The target is the Defence against restriction A C-terminal domain-containing protein from Lachnospiraceae.

Target sequence: MKLYKYYTLRRPPAPGAIPMEGIFHVRDFNGCKLCKRIMNTAWGLALYTRRLEPEEIRQYELAYGGKVEEAR

Starting minibinder sequence: SKQVIKLLKETLQFFRKMQKDGQKEYLKVKKANKAAGGNPKLEKELKTMEKYMKETNRTINKLKRMLAREKKAEAKEQKKKKKQ

In silico complex, binder last:
Amino acid sequence: MKLYKYYTLRRPPAPGAIPMEGIFHVRDFNGCKLCKRIMNTAWGLALYTRRLEPEEIRQYELAYGGKVEEAR
Amino acid sequence: SKQVIKLLKETLQFFRKMQKDGQKEYLKVKKANKAAGGNPKLEKELKTMEKYMKETNRTINKLKRMLAREKKAEAKEQKKKKKQ
């Protein structure tokens, strides 16, 4: 299973702060943390079963964090 | 996969907690609006909350189905291993 990782740049991940279609996993960092992979700070991450549209990424202020291969 | 099952269970717990907390907040705002005799700003907030509650419920149901499918696949894999 391929999962697509996005970091939340401005606020913790929650309904209204992230797209819900295709959501697989959510992690709240419980604060703002430096994430070197995206060269930015982040409040959390979300994993999706689909890539998000560029408009969704812009609207929700997300940063793409790469693909995650799940062992299956 | 046991890892996928674990991740889905954690995600379900996350959204169920949000659903429960959101329902409490919704009722609080609804009471405040009734006490105010109908406040346009509170009514707009209530409609927004209703939208997110519906989205959260749909997401929980999708996650339940994904978890059920993954558990069934794991059980089938374990049965296959015992037969070999």

Every structure described here, and every gain or loss in binding, is a computational estimate rather than a measurement.

Trial 1 makes the substitutions L8W and T11L in the binder's first helix. L8 rests on target F24, while T11 lies against target H25 and hydrogen-bonds to it and to the F24 backbone. For binding to the target, the pair is predicted to be harmful, and the starting sequence remains the working design. The variant cannot be placed reliably on the target. Leucine lacks threonine's hydroxyl, a plausible cause, though the bulky tryptophan may contribute.

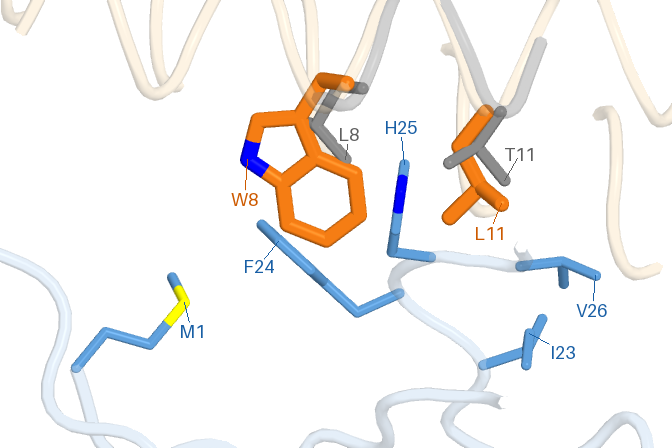
T11L and L8W laid onto the earlier design's pose, with old side chains gray, new ones orange, and target M1, I23, F24, H25 and V26 blue. In every panel, a dashed line is a polar contact in that particular model; only those that persist from model to model count as bonds in the text.

Trial 2 combines K2A and M18W in the first helix. K2 has no lasting contact, and M18 lies against target A14 and P15. The pair is expected to leave the binder holding the target much more tightly, and both enter the working design. A2 also makes no steady contact, W18 rests on target P15, and binder T11 now packs against target F24. An indole ring suits a proline surface and may explain the gain, but neither substitution is tested alone.

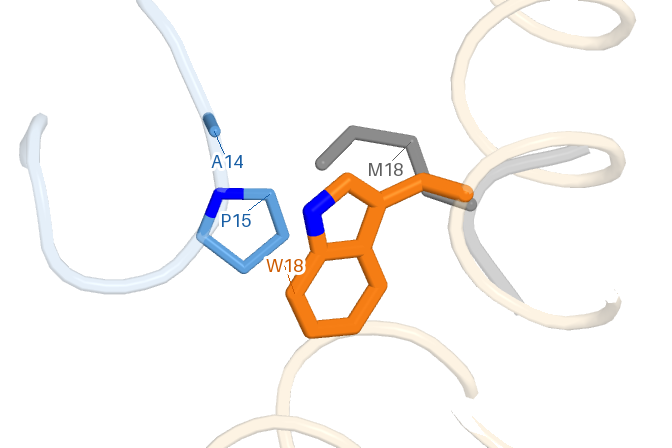
M18W beside target A14 and P15.

Trial 3 introduces S1P, E10L, T59V and L63H. The binder's terminal S1 hydrogen-bonds to the backbone of target A71, and E10 leans on target H25. In the second helix, T59 meets target M20, and L63 grazes target I23 and F24. With these engineered in, the target is predicted to find the binder a far looser partner, so they are dropped. No dependable bound structure emerges to show which is responsible.

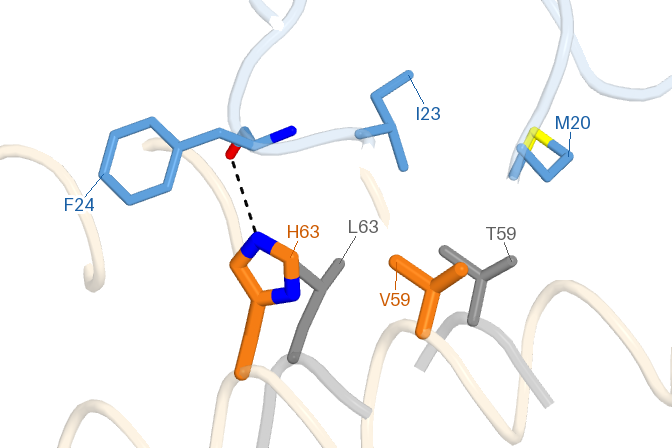
T59V and L63H with target M20, I23 and F24.

Trial 4 pairs S1T with V4G. S1 bonds to the target A71 backbone, and V4 sits against target F24 and E70. The computed effect on binding is harmful, and the working design stands. T1 instead bonds to target E70 and touches target R72, while G4 offers only a backbone hydrogen bond to target E70. The binder's own E70 also comes near the target's E70. Lost packing and repulsion between these acids could both matter.

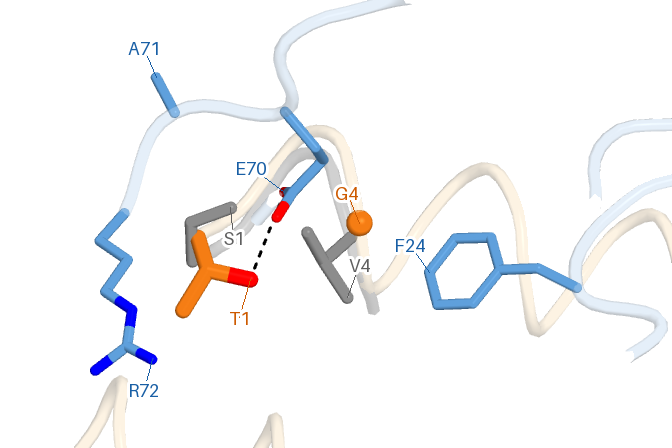
S1T and V4G near target F24, E70, A71 and R72.

Trial 5 makes L7R and T59V. Binder L7 covers target F24 and H25, with a backbone hydrogen bond to the latter, and T59 touches target M20. The modelled binder holds the target much less tightly, and neither substitution is kept. Yet R7 retains leucine's contacts and adds packing against target L47 and E70, a hydrogen bond to H25 and a salt bridge to E70. V59 reaches target I23 as well as M20. These contacts do not explain the loss, though partly burying a charge may be costly.

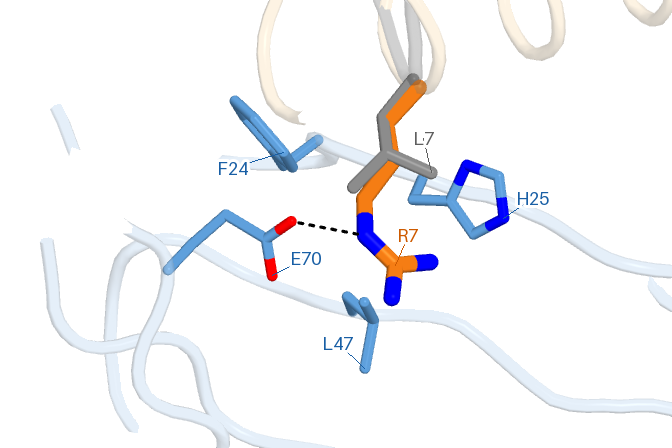
L7R among target F24, H25, L47 and E70.

Trial 6 tests S1Q and T11V. S1 bonds to the target A71 backbone, and T11 both packs and hydrogen-bonds at target F24 and H25. If these are built in, the target is expected to find a much looser partner, so the working design is unchanged. The variant has no convincing docked position. Valine nearly matches threonine in shape, which points to the missing hydroxyl, although S1Q may share the blame.

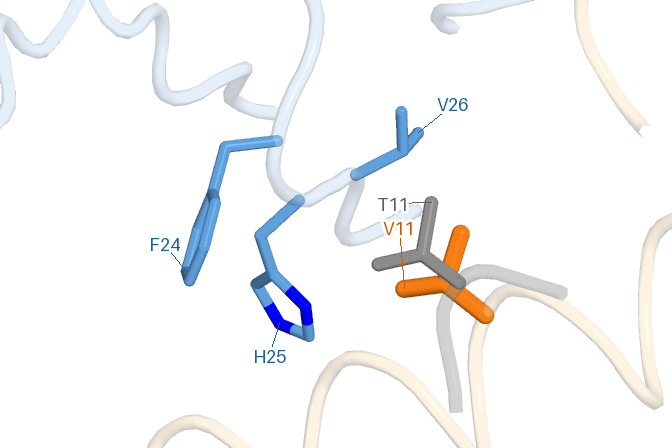
T11V laid onto the earlier design's pose, with target F24, H25 and V26.

Trial 7 brings T11D together with T56L. T11 engages the target strand at F24 and H25, and T56, in the second helix, touches target P15. For binding, the combination is predicted to be severely harmful, and it is discarded. Its placement is too uncertain to give contacts. Charged aspartate cannot donate a side-chain hydrogen bond as threonine does, so polarity alone may not suffice at position 11.

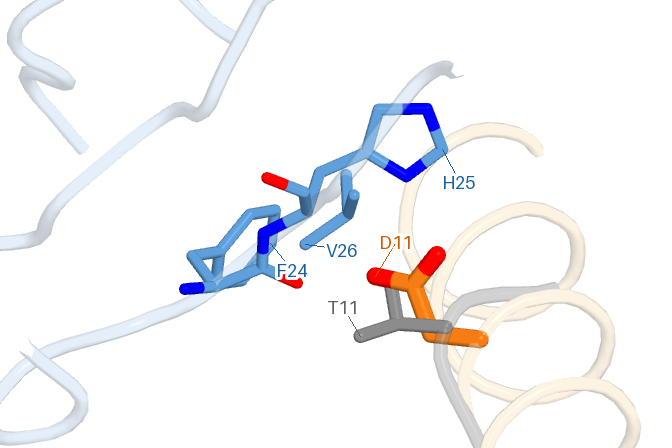
T11D superposed on the earlier design's pose, beside target F24, H25 and V26.

Trial 8 combines S1E, Q3R, L8M and T59W. S1 bonds to target A71, Q3 brushes target E70, and L8 and T59 rest on target F24 and M20, respectively. The set is computed to leave the binder much less tightly bound and is not retained. E1 loses steady contact, R3 forms a salt bridge with target E70, M8 stays on F24, and W59 spreads across target M20 through I23. Wider contact does not account for the loss, but tryptophan may crowd this loop.

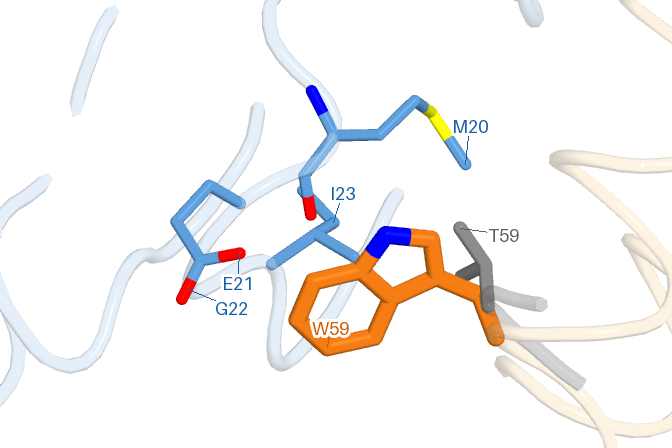
T59W with target M20, E21, G22 and I23.

Trial 9 makes V4A and K62R. V4 lies against target F24 and E70, and K62, in the second helix, forms a salt bridge with target E21. With this pair installed, the target is predicted to find the binder a tighter partner, and both join the working design. A4 nestles against target E70 with a backbone hydrogen bond. R62 trades the salt bridge for packing along target G22 and I23 and a hydrogen bond to the I23 backbone. Arginine's flat, donor-rich tip may suit that loop, and alanine may allow a closer approach, but their contributions are not separated.

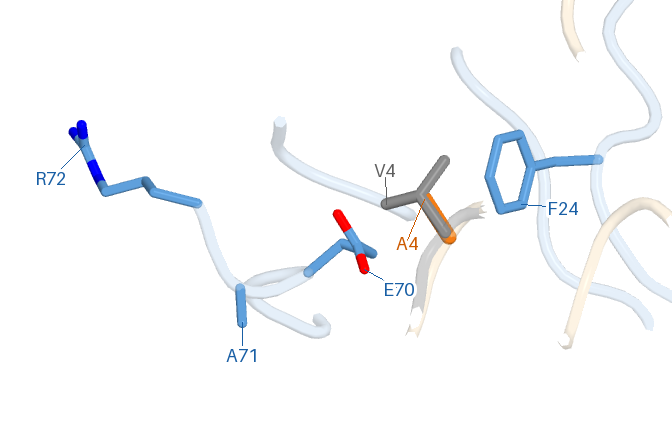
V4A near target F24, E70, A71 and R72.

Trial 10 introduces L7K and T56Y. L7 covers target F24 and H25, while T56 now only skims target P15 and M20. The expected effect on binding is very harmful, and the working design stays. No reliable complex is obtained. A charge at position 7 may again be unwelcome, or tyrosine may be too large for position 56.

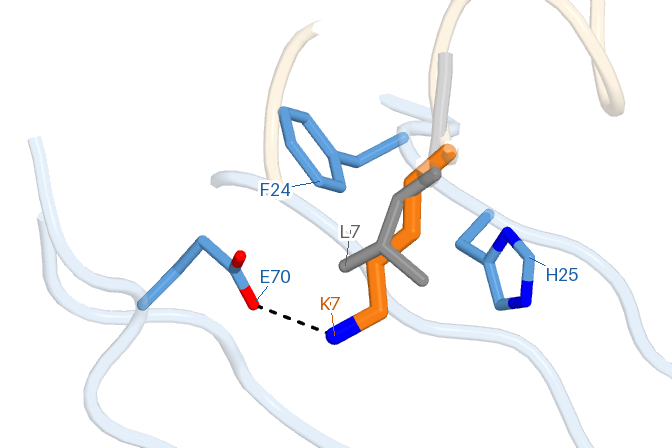
L7K with target F24, H25 and E70.

Trial 11 pairs A4S with E10K. A4 packs and hydrogen-bonds at target E70, and E10 leans on target H25. In the prediction, these leave the binder holding less tightly, so both are set aside. S4 only grazes target F24, E70 and A71, and K10 scarcely reaches H25. Binder S1 loses a hydrogen bond to target E70, and T11 its packing against target F24. The first helix seems less snugly seated, through either substitution or both.

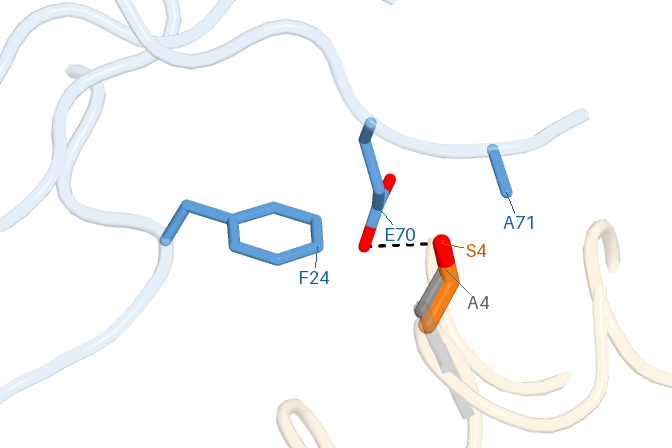
A4S beside target F24, E70 and A71.

Trial 12 tests Q3H and R62H. Q3 brushes target E70, and R62 lies along target G22 and I23, bonding to the I23 backbone. Given these histidines, the binder is modelled as a far looser partner for the target, and neither is adopted. H3 packs against target E70, but H62 has no lasting contact, and binder F15 loses target I23. Histidine probably lacks arginine's reach, and new contacts by binder T11 and W18 apparently do not compensate.

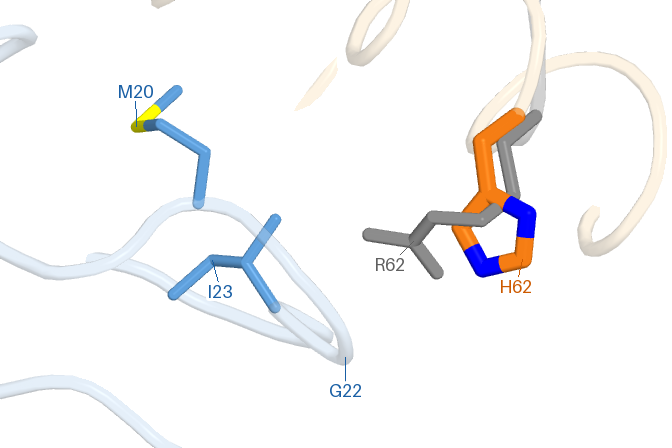
R62H with target M20, G22 and I23.

Trial 13 combines E10I, T11H, E55R and R62D. E10 touches target H25, T11 engages target F24 and H25, E55 skims target M20, and R62 holds target G22 and I23. For binding to the target, the set is computed to be highly damaging, and it is rejected. The variant has no trustworthy binding geometry. Removing hydrogen-bonding anchors from both helices is a likely cause, though no single substitution can be blamed.

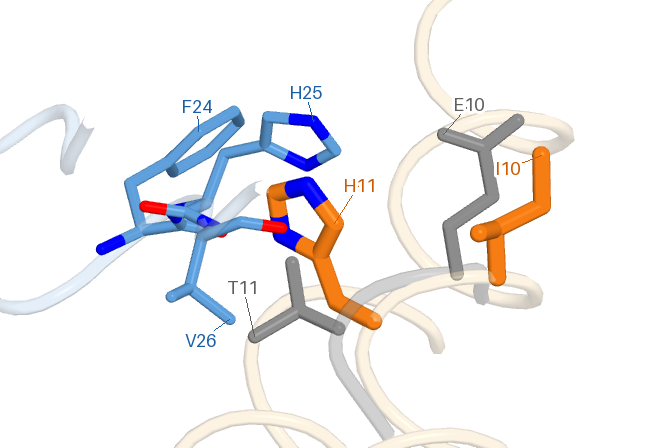
T11H and E10I laid onto the earlier design's pose, with target F24, H25 and V26.

Trial 14 makes R16Y, E55D, T59A and M66I. R16 has no steady contact, E55 grazes target M20, T59 rests on that same methionine, and M66 meets target F24. Together they are expected to leave the binder bound more tightly, and all pass into the working design. Y16 stays out of steady contact, D55 packs against target M20, and A59 and I66 touch the target only lightly. Binder W18 gains target P13 and A14, and T11 bonds to the target V26 backbone, although packing is lost between T11 and target F24 and between binder F15 and target P15. Shorter side chains on the second helix may let the whole binder settle differently.

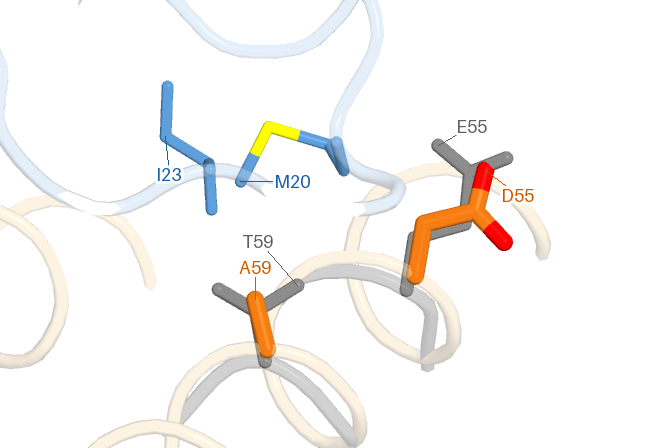
T59A and E55D beside target M20 and I23.

Trial 15 introduces L7H and R62E. L7 covers target F24 and H25, while R62 touches target G22 and hydrogen-bonds to target T49 and the I23 backbone. If both are engineered in, the target is predicted to find a much looser partner, so the working design stands. H7 keeps H25 but loses F24, E62 makes no steady contact, and binder W18 slips off target P13 and A14. Glutamate cannot replace arginine's hydrogen-bond donors, which may compound the lost nonpolar packing.

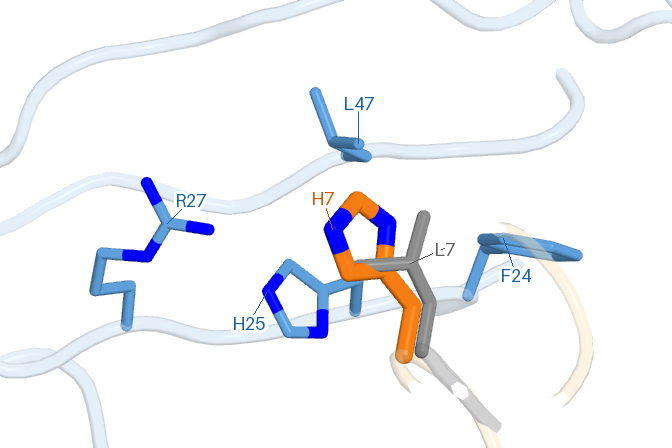
L7H among target F24, H25, R27 and L47.

Trial 16 combines L7G, E10K, F14M and Y52L. L7 sits on target F24 and H25, and E10 brushes the latter. F14 lies against target V26 and D28, and Y52 against target P15 and G16. The modelled effect on binding is very harmful, and none is carried forward. No credible docked arrangement is found. Losing leucine and both aromatic rings probably strips away packing surface, and glycine may also weaken the helix.

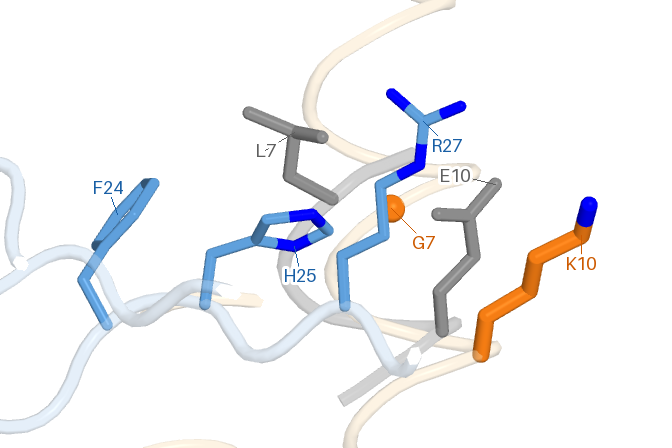
L7G and E10K with target F24, H25 and R27.

Trial 17 pairs L7H with F14P. Both old residues follow the same target strand, L7 at F24 and H25, and F14 at V26 and D28. The pair is predicted to leave the binder holding far less tightly and is not kept. H7 now packs and hydrogen-bonds at target E70, binder P14 meets target H25 and V26, and S1 loses target A71 and R72. Proline may distort the first helix, though L7H also appears in trial 15 and could contribute.

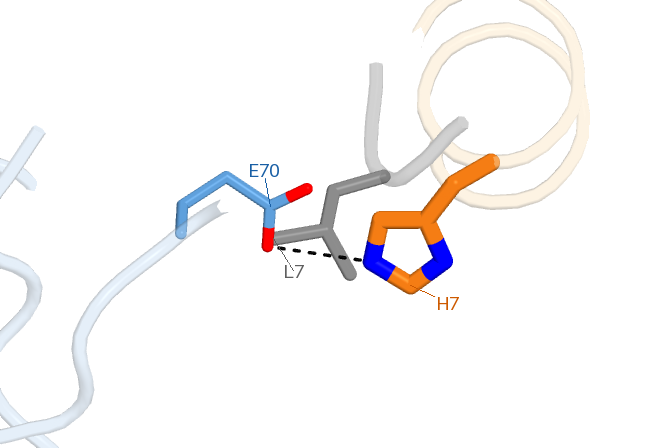
L7H near target E70, with the old binder laid onto the new pose.

The best design overall carries K2A, V4A, R16Y, M18W, E55D, T59A, K62R and M66I. It is predicted to bind far better than the starting design, and its interface is modelled with confidence.

Final sequence: SAQAIKLLKETLQFFYKWQKDGQKEYLKVKKANKAAGGNPKLEKELKTMEKYMKDTNRAINRLKRILAREKKAEAKEQKKKKKQ

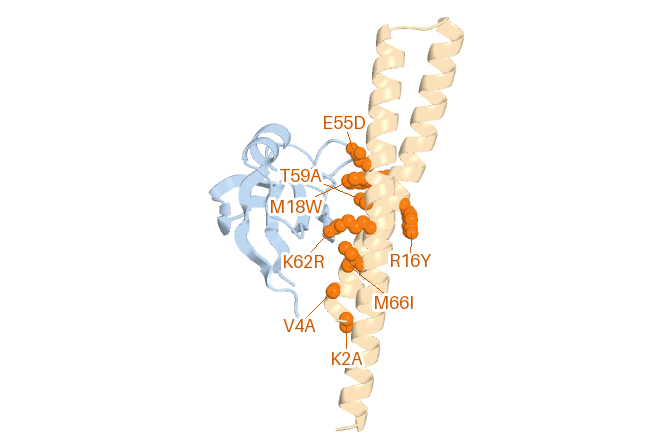
The whole final complex, with the target pale blue, the binder pale orange, and side chains that differ from the start as orange spheres.

The predictions favor a binder whose first helix follows the target strand from F24 to D28, although every trial changes several residues, so preferences at single positions are inferences. Binder L7 and L8 cover target F24, F14 and F15 meet target V26, and T11 supplies a small hydroxyl-bearing side chain that bonds to target H25 and the strand backbone. At the target loop from P13 to G16, the favored binder presents the aromatic rings of W18 and Y52. Small residues, S1 and A4, suit the target's tail from E70 to R72. On the second helix, the predictions favor compact D55, T56 and A59 around target M20, with L63 against target F24 and a long hydrogen-bond donor, R62, reaching target T49 and the I23 backbone.

They disfavor designs that replace binder S1 or T11, put a charged residue, histidine or glycine at position 7, enlarge positions 56 or 59, or make position 62 short or acidic. Extra contacts and salt bridges alone are a poor guide to predicted binding on this target, where nonpolar fit and hydrogen bonds to the backbone appear to matter more.